# Substitutions in a minibinder against a Palpitomonas bilix F5/8 type C domain

The binder covered a stretch of exposed strands and their flanking loops on an F5/8 type C domain-containing protein from Palpitomonas bilix. Against this surface, the 68-residue minibinder laid its N-terminal loop, first helix and third strand.

Target: MTDLAEASAGGSIVMATSSDPRHPPQNIIDGHENTFWLTTGLFPQEFIIAMPQTVKLSVVKTYTVNVKKLEFECCDGAQPVNFERVFEHVSTSDQGGKIQREVHKMTARQCKFLRFTITAAFDNFAAVHMIKVEGTPA

Starting binder: QEEEPFDFELVAEEFIERILKRFLSRYKGKNVTIEFEFYPIDENEAELYIWIYADGVEVDFYELNFRR

A model of the two together, with the target as the first chain:
Amino acid sequence: MTDLAEASAGGSIVMATSSDPRHPPQNIIDGHENTFWLTTGLFPQEFIIAMPQTVKLSVVKTYTVNVKKLEFECCDGAQPVNFERVFEHVSTSDQGGKIQREVHKMTARQCKFLRFTITAAFDNFAAVHMIKVEGTPA
Amino acid sequence: QEEEPFDFELVAEEFIERILKRFLSRYKGKNVTIEFEFYPIDENEAELYIWIYADGVEVDFYELNFRR
């Protein structure tokens, strides 16, 4: 089963608030857990993934470092605006600096654009190694 | 079923509105102002620079990259 947001499945990063060329936002969806997007400024920091088509989304998997608060929103319009909140996750541990692997199950809903916002971190930077999503094409 | 190109200016405006609301809450009781510059690079890329001031002092800065 292919991750519906991965670049090889047609996903793309349409906006990001940090762009370190050694750790660009495209690393979030390149399918490699050992690459990452690195934040380069104050929080909040966010990015938007566009899928090639609307998906009835039911699972979001996140692989992050130093993230204390993470918000996920999505929308299914023609433009990546008017997002609705799906969940907020607050971590109580930085896992000793290791990758925080989280699985977020949700009531299926139609999403075309995915917005992730890091609103708090355990350090002055955070990293996103990978986002995977599961669902069915709408 | 026609697909519209992503409107980077629309996304930028929505972000600016959200950031302004957040910083008004963070700096409650101060005069918060935002200056921004939007630069279309080509049909597939744009940049947005945002400076945030509280009582005339720069307190934050963002550089957003947009890509189709």

All structures and outcomes here were computed, and none was tested experimentally. Each step altered the incumbent, the best design so far, and was compared with it. Substituted residues always belong to the binder.

## Step 1: phenylalanine in place of Glu4, tyrosine in place of Phe6

In the N-terminal loop, Glu4 hydrogen-bonded to the target's Gln79, while Phe6 lay against target Val14, Ala50 and Phe113. The variant scored level with the incumbent and was not kept. Phe4 found no stable partner, and Tyr6 exchanged Ala50 for Pro80, suggesting that the glutamate's bond was dispensable and either ring could serve at position 6.

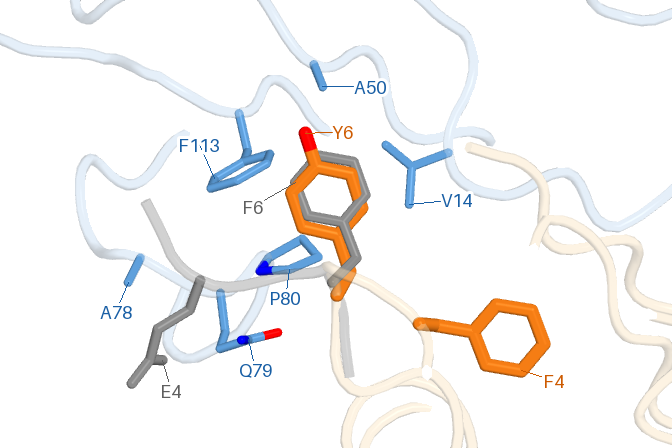
Positions 4 and 6 near target Val14, Gln79, Pro80 and Phe113, with old side chains gray, new ones orange and target residues blue. Throughout, dashed lines are the polar contacts of just the one model drawn; the text counts only contacts that most of the models share.

## Step 2: histidine in place of Phe66, lysine in place of Arg67

On the third strand, Phe66 rested on the target's Met15, and Arg67 paired backbones with target Val14. This design scored below the incumbent. His66 shifted to Val14, and Lys67 lost the pairing, only grazing target Ile13. Either loss could have loosened the strand's end.

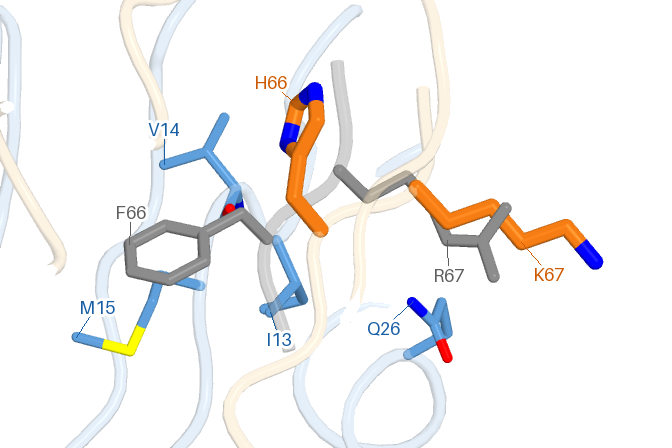
His66 and Lys67 beside target Ile13, Val14 and Met15.

## Step 3: alanine in place of Val11, lysine in place of Glu14

In the helix, Val11 touched the target's Pro80, while Glu14 met target Val81 and formed a salt bridge with Arg115. The pair scored below the incumbent. Alanine scarcely reached the target, and lysine kept Val81 but lost the bridge. Both reduced packing and a positive charge facing arginine plausibly hurt.

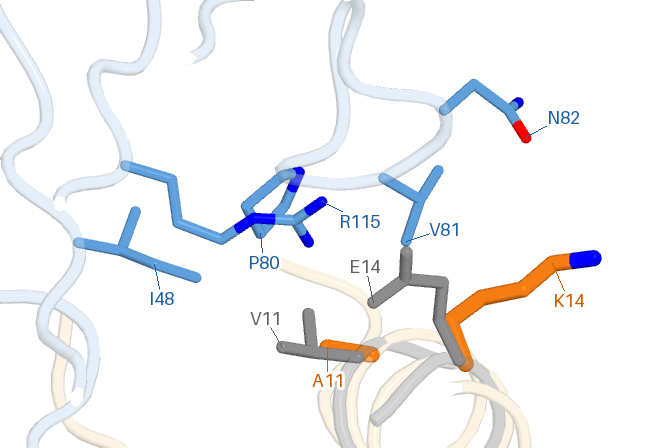
Ala11 and Lys14 near target Pro80, Val81 and Arg115.

## Step 4: glycine in place of Val11, tryptophan in place of Tyr62

Val11 covered target Pro80; the strand's Tyr62 contacted target Thr17 and Pro44 and hydrogen-bonded to the latter's backbone. The result scored below the incumbent. Tryptophan preserved the packing but, lacking a hydroxyl, lost the bond. Glycine made no lasting contact and may also have destabilized the helix.

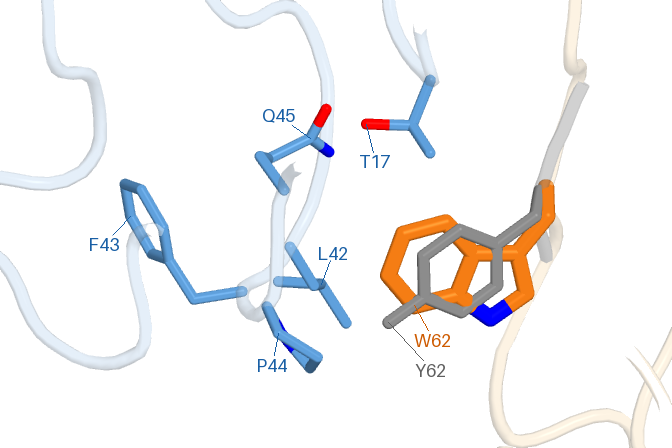
Trp62 beside target Thr17 and Pro44.

## Step 5: serine in place of Arg26, tryptophan in place of Phe66

The helix's Arg26 hydrogen-bonded to the backbone of target Phe43, and Phe66 sat on target Met15. These substitutions scored below the incumbent. Serine lost the bond. Trp66 touched both Val14 and Met15, but the binder's Asn65 stopped pairing with target Ala16, so the larger ring may have displaced the strand.

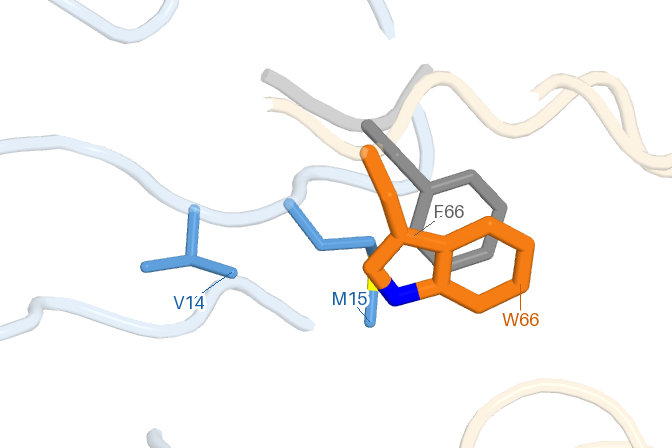
Trp66 beside target Val14 and Met15.

## Step 6: lysine in place of Glu4, asparagine in place of Phe6

Glu4 bonded to target Gln79, and Phe6 occupied the target's Val14, Ala50 and Phe113 patch. The variant scored below the incumbent. Neither new residue held a contact, and the binder's Pro5 and Asp7 lost their backbone bonds to Gln79. Since step 1 tolerated losing Glu4, the missing ring was the likelier cause.

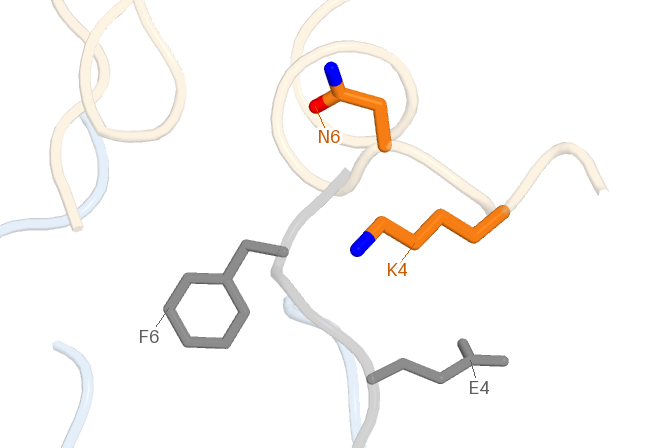
Lys4 and Asn6, with the old binder laid onto the new pose and no target residue close enough to draw.

## Step 7: aspartate in place of Glu4, glycine in place of Leu64

Glu4 reached target Gln79, while Leu64, in the third strand, lay across target Met15 and Thr17. This design scored far below the incumbent. Asp4 had no steady partner, and Gly64 only brushed target Ala16 and Thr17. Glycine probably left a hydrophobic gap and made the strand too flexible.

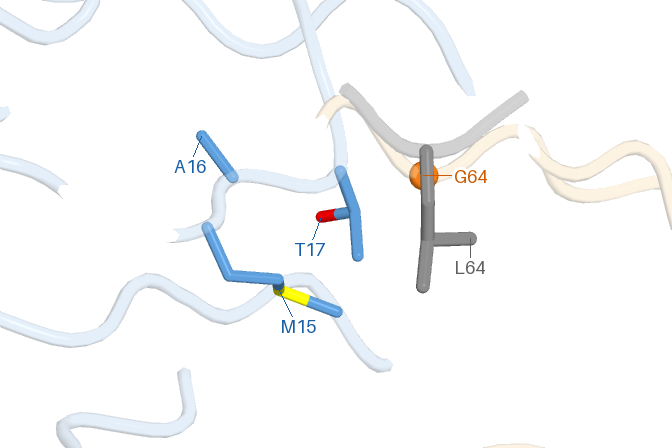
Gly64 opposite target Met15, Ala16 and Thr17.

## Step 8: tyrosine in place of Glu4, glutamine in place of Arg18

Besides Glu4's bond to target Gln79, this step concerned the helix's Arg18, which formed a salt bridge with target Glu46 and leaned on the like-charged Arg115. It scored below the incumbent. Tyr4 engaged nothing consistently, and Gln18 kept only a hydrogen bond to Glu46. The bridge and packing may have outweighed any repulsion between the arginines.

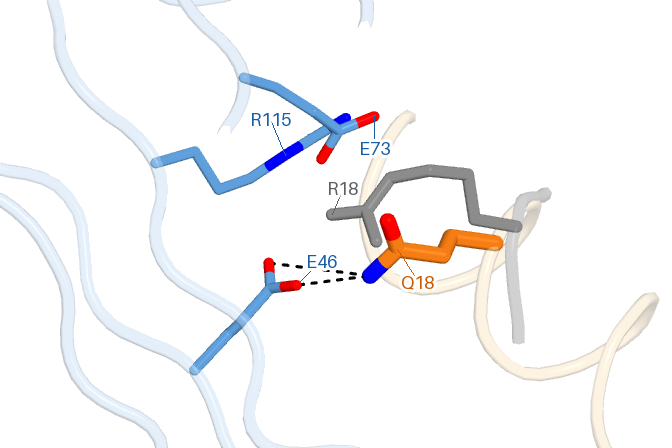
Gln18 near target Glu46 and Arg115.

## Step 9: glutamine in place of Leu64, glutamate in place of Arg67

Leu64 covered target Met15 and Thr17, and Arg67's backbone bonded to target Val14. Together the substitutions scored far below the incumbent. The binder could not be placed reliably, leaving no contacts to interpret, though a polar amide would be expected to suit leucine's site poorly.

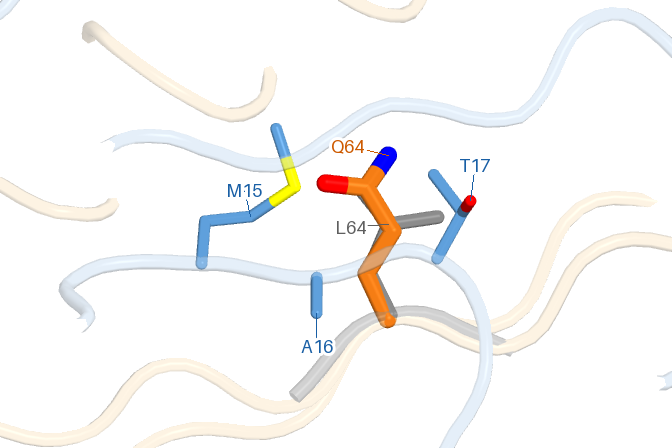
Gln64 with target Met15, Ala16 and Thr17.

## Step 10: threonine in place of Asp7, lysine in place of Arg22

The loop's Asp7 bonded through its backbone to target Gln79, and the helix's Arg22 rested on target Pro44. The variant scored about even with the incumbent, which stayed. Both contacts survived, presumably because one used only main-chain atoms and lysine offered a similarly long side chain for the other.

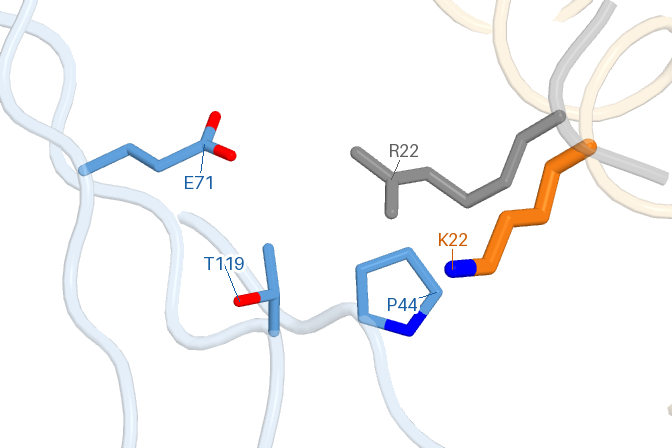
Lys22 near target Pro44 and Glu71.

## Step 11: arginine in place of Leu64, isoleucine in place of Phe66

Leu64 and Phe66 shared the target's Met15, with the leucine also touching Thr17. The design scored far below the incumbent, and its placement was too uncertain to read. Putting a charge on this hydrophobic face was a plausible cause, although the lost ring could have contributed.

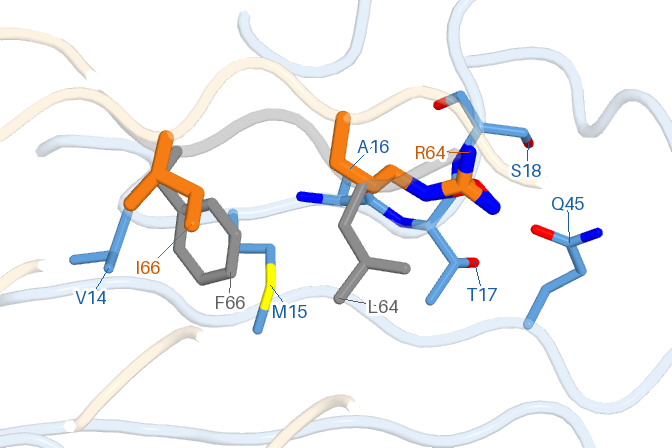
Arg64 and Ile66 with target Val14, Met15 and Thr17.

## Step 12: isoleucine in place of Leu10, lysine in place of Asn65

The helix's Leu10 touched target Gln79 and Val81; the strand's Asn65 paired backbones with target Ala16 and hydrogen-bonded to Ser19. The pair scored alongside the incumbent and was set aside. Ile10 retained only Val81, while Lys65 kept the pairing and lay against Ser19, suggesting that the hydrogen bond to this serine was replaceable.

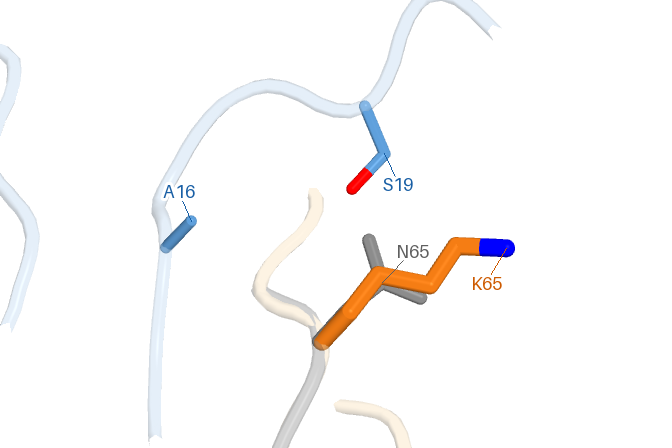
Lys65 beside target Ala16 and Ser19.

## Step 13: phenylalanine in place of Arg67

Arg67's contribution was its backbone pairing with target Val14. This lone substitution scored above the incumbent and was carried forward. Phe67 preserved the pairing and settled against the target's Ile13 and Pro25. The gain probably came from covering nonpolar surface that arginine had left unused.

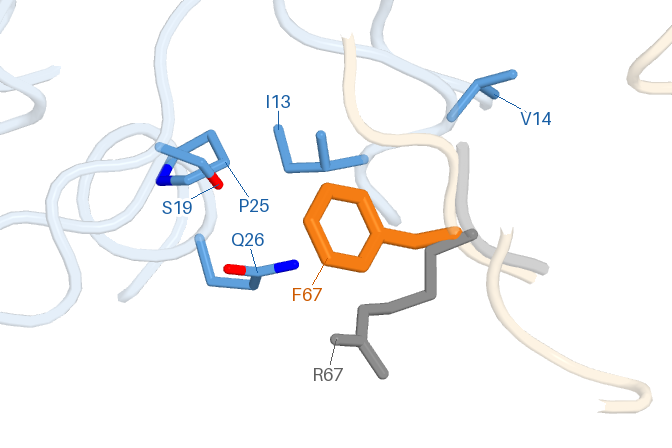
Phe67 near target Ile13, Val14 and Pro25.

## Step 14: asparagine in place of Asp7, valine in place of Glu63

Asp7 made its backbone bond to target Gln79, while the strand's Glu63 only skimmed target Ala16, Thr17 and Ser18. The variant scored above the incumbent and replaced it. Both positions kept their contacts, and the binder's Leu10 and Glu14 lost some packing, so contacts did not explain the gain. Valine's preference for strands or the reduced negative charge may have helped.

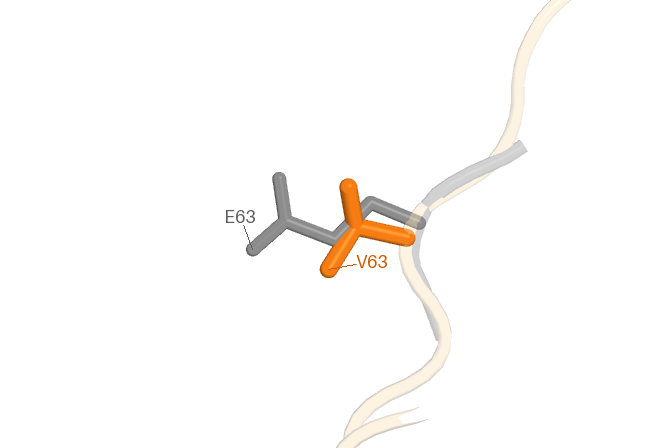
Val63, with no target residue close enough to draw.

## Step 15: alanine in place of Phe66, leucine in place of Phe67

Phe66 lay on target Met15, and Phe67 on target Ile13 and Pro25. This design scored far below the incumbent. Ala66 only grazed target Val14, and Leu67 kept its backbone pairing but none of the packing. The smaller side chains apparently left both nonpolar patches uncovered.

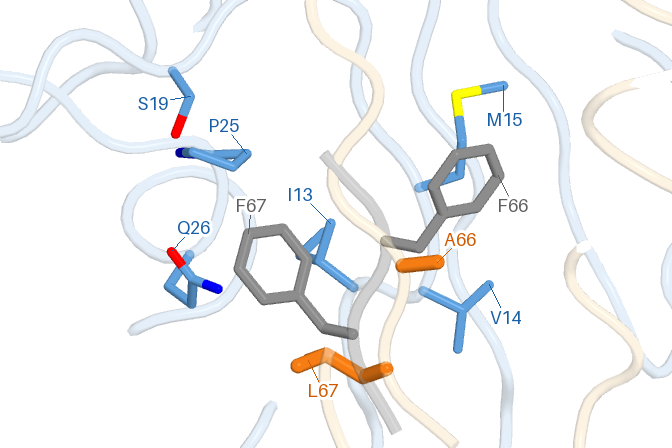
Ala66 and Leu67 near target Ile13, Val14, Met15 and Pro25.

## Step 16: tyrosine in place of Phe15, tryptophan in place of Phe66

The helix's Phe15 contacted target Thr17 and Glu46, and Phe66 covered target Met15. The combination scored far below the incumbent. Tyr15 kept its partners, but Trp66 left Met15 for Val14, and the binder's Ile19, Arg26 and Tyr62 each lost contact with part of the target. The added bulk at either position may have disturbed the fit.

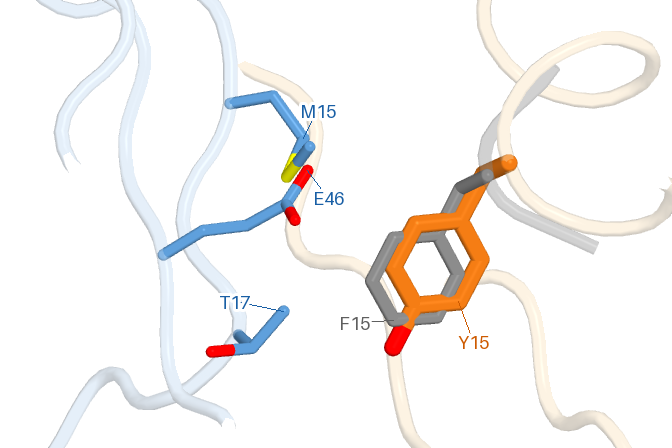
Tyr15 near target Met15, Thr17 and Glu46.

## Step 17: leucine in place of Ile41

Ile41, in the first strand, had no regular contact with the target. The variant scored on a par with the incumbent and was not adopted. Leucine made no steady contact either, as expected for a conservative substitution outside the interface.

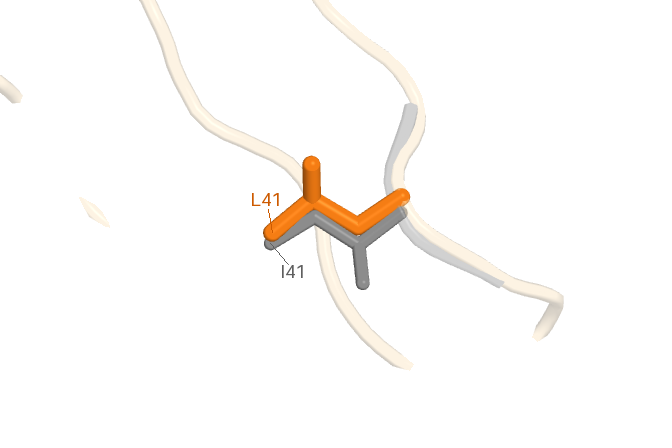
Leu41, with no target residue near enough to draw.

## Step 18: asparagine in place of Asp60, valine in place of Asn65

The strand's Asp60 touched target Leu42, while Asn65 paired with target Ala16 and now rested against Ser19. The design scored above the incumbent and was kept. Asn60 retained Leu42, and Val65 added packing against Ala16. The binder's Arg22 also left target Pro44 for a salt bridge with Glu71, though that bridge had appeared in steps 8 and 12 without a gain. A strand-favoring valine or a neutral residue beside Leu42 could each have helped.

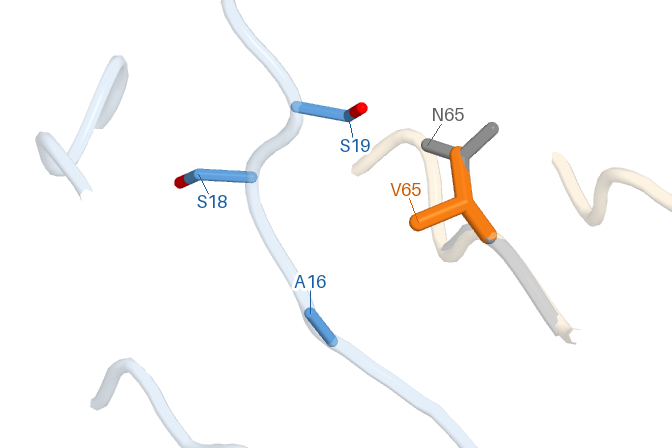
Val65 beside target Ala16, Ser18 and Ser19.

## The resulting design

The best design came from step 18 and carried Asn7, Asn60, Val63, Val65 and Phe67. It scored far above the starting binder, with a confidently predicted interface in which Phe67 also reached target Gln26.

Final binder: QEEEPFNFELVAEEFIERILKRFLSRYKGKNVTIEFEFYPIDENEAELYIWIYADGVEVNFYVLVFFR

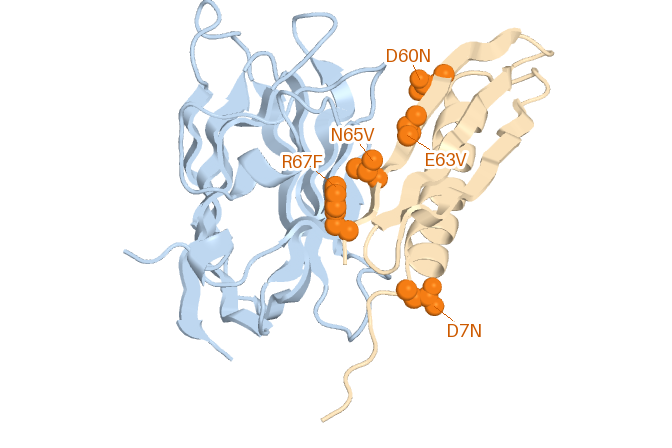
The final complex, with the target pale blue, the binder pale orange and side chains that differ from the start as orange spheres.

## What this target wants

The predictions favored a binder strand paired with target Val14 and Ala16 and carrying well-fitted hydrophobic side chains: Leu64 and Phe66 over target Met15, and Phe67 on target Ile13 and Pro25. Only Phe67's benefit was isolated. Valines at binder positions 63 and 65 and asparagines at 7 and 60 were favored in combination.

Elsewhere, the models preferred an aromatic ring at binder position 6 for the target's Val14 and Phe113, Val11 against target Pro80, and Tyr62 bonded to target Pro44. They also favored complementary charges, with binder Glu14 facing target Arg115 and binder Arg18 facing target Glu46.

The designs predicted to fare worst put glycine, glutamine or arginine at binder position 64, and every replacement of Phe66, smaller or larger, accompanied a decline. Although these substitutions always came with another, the predictions argued for leaving both residues alone.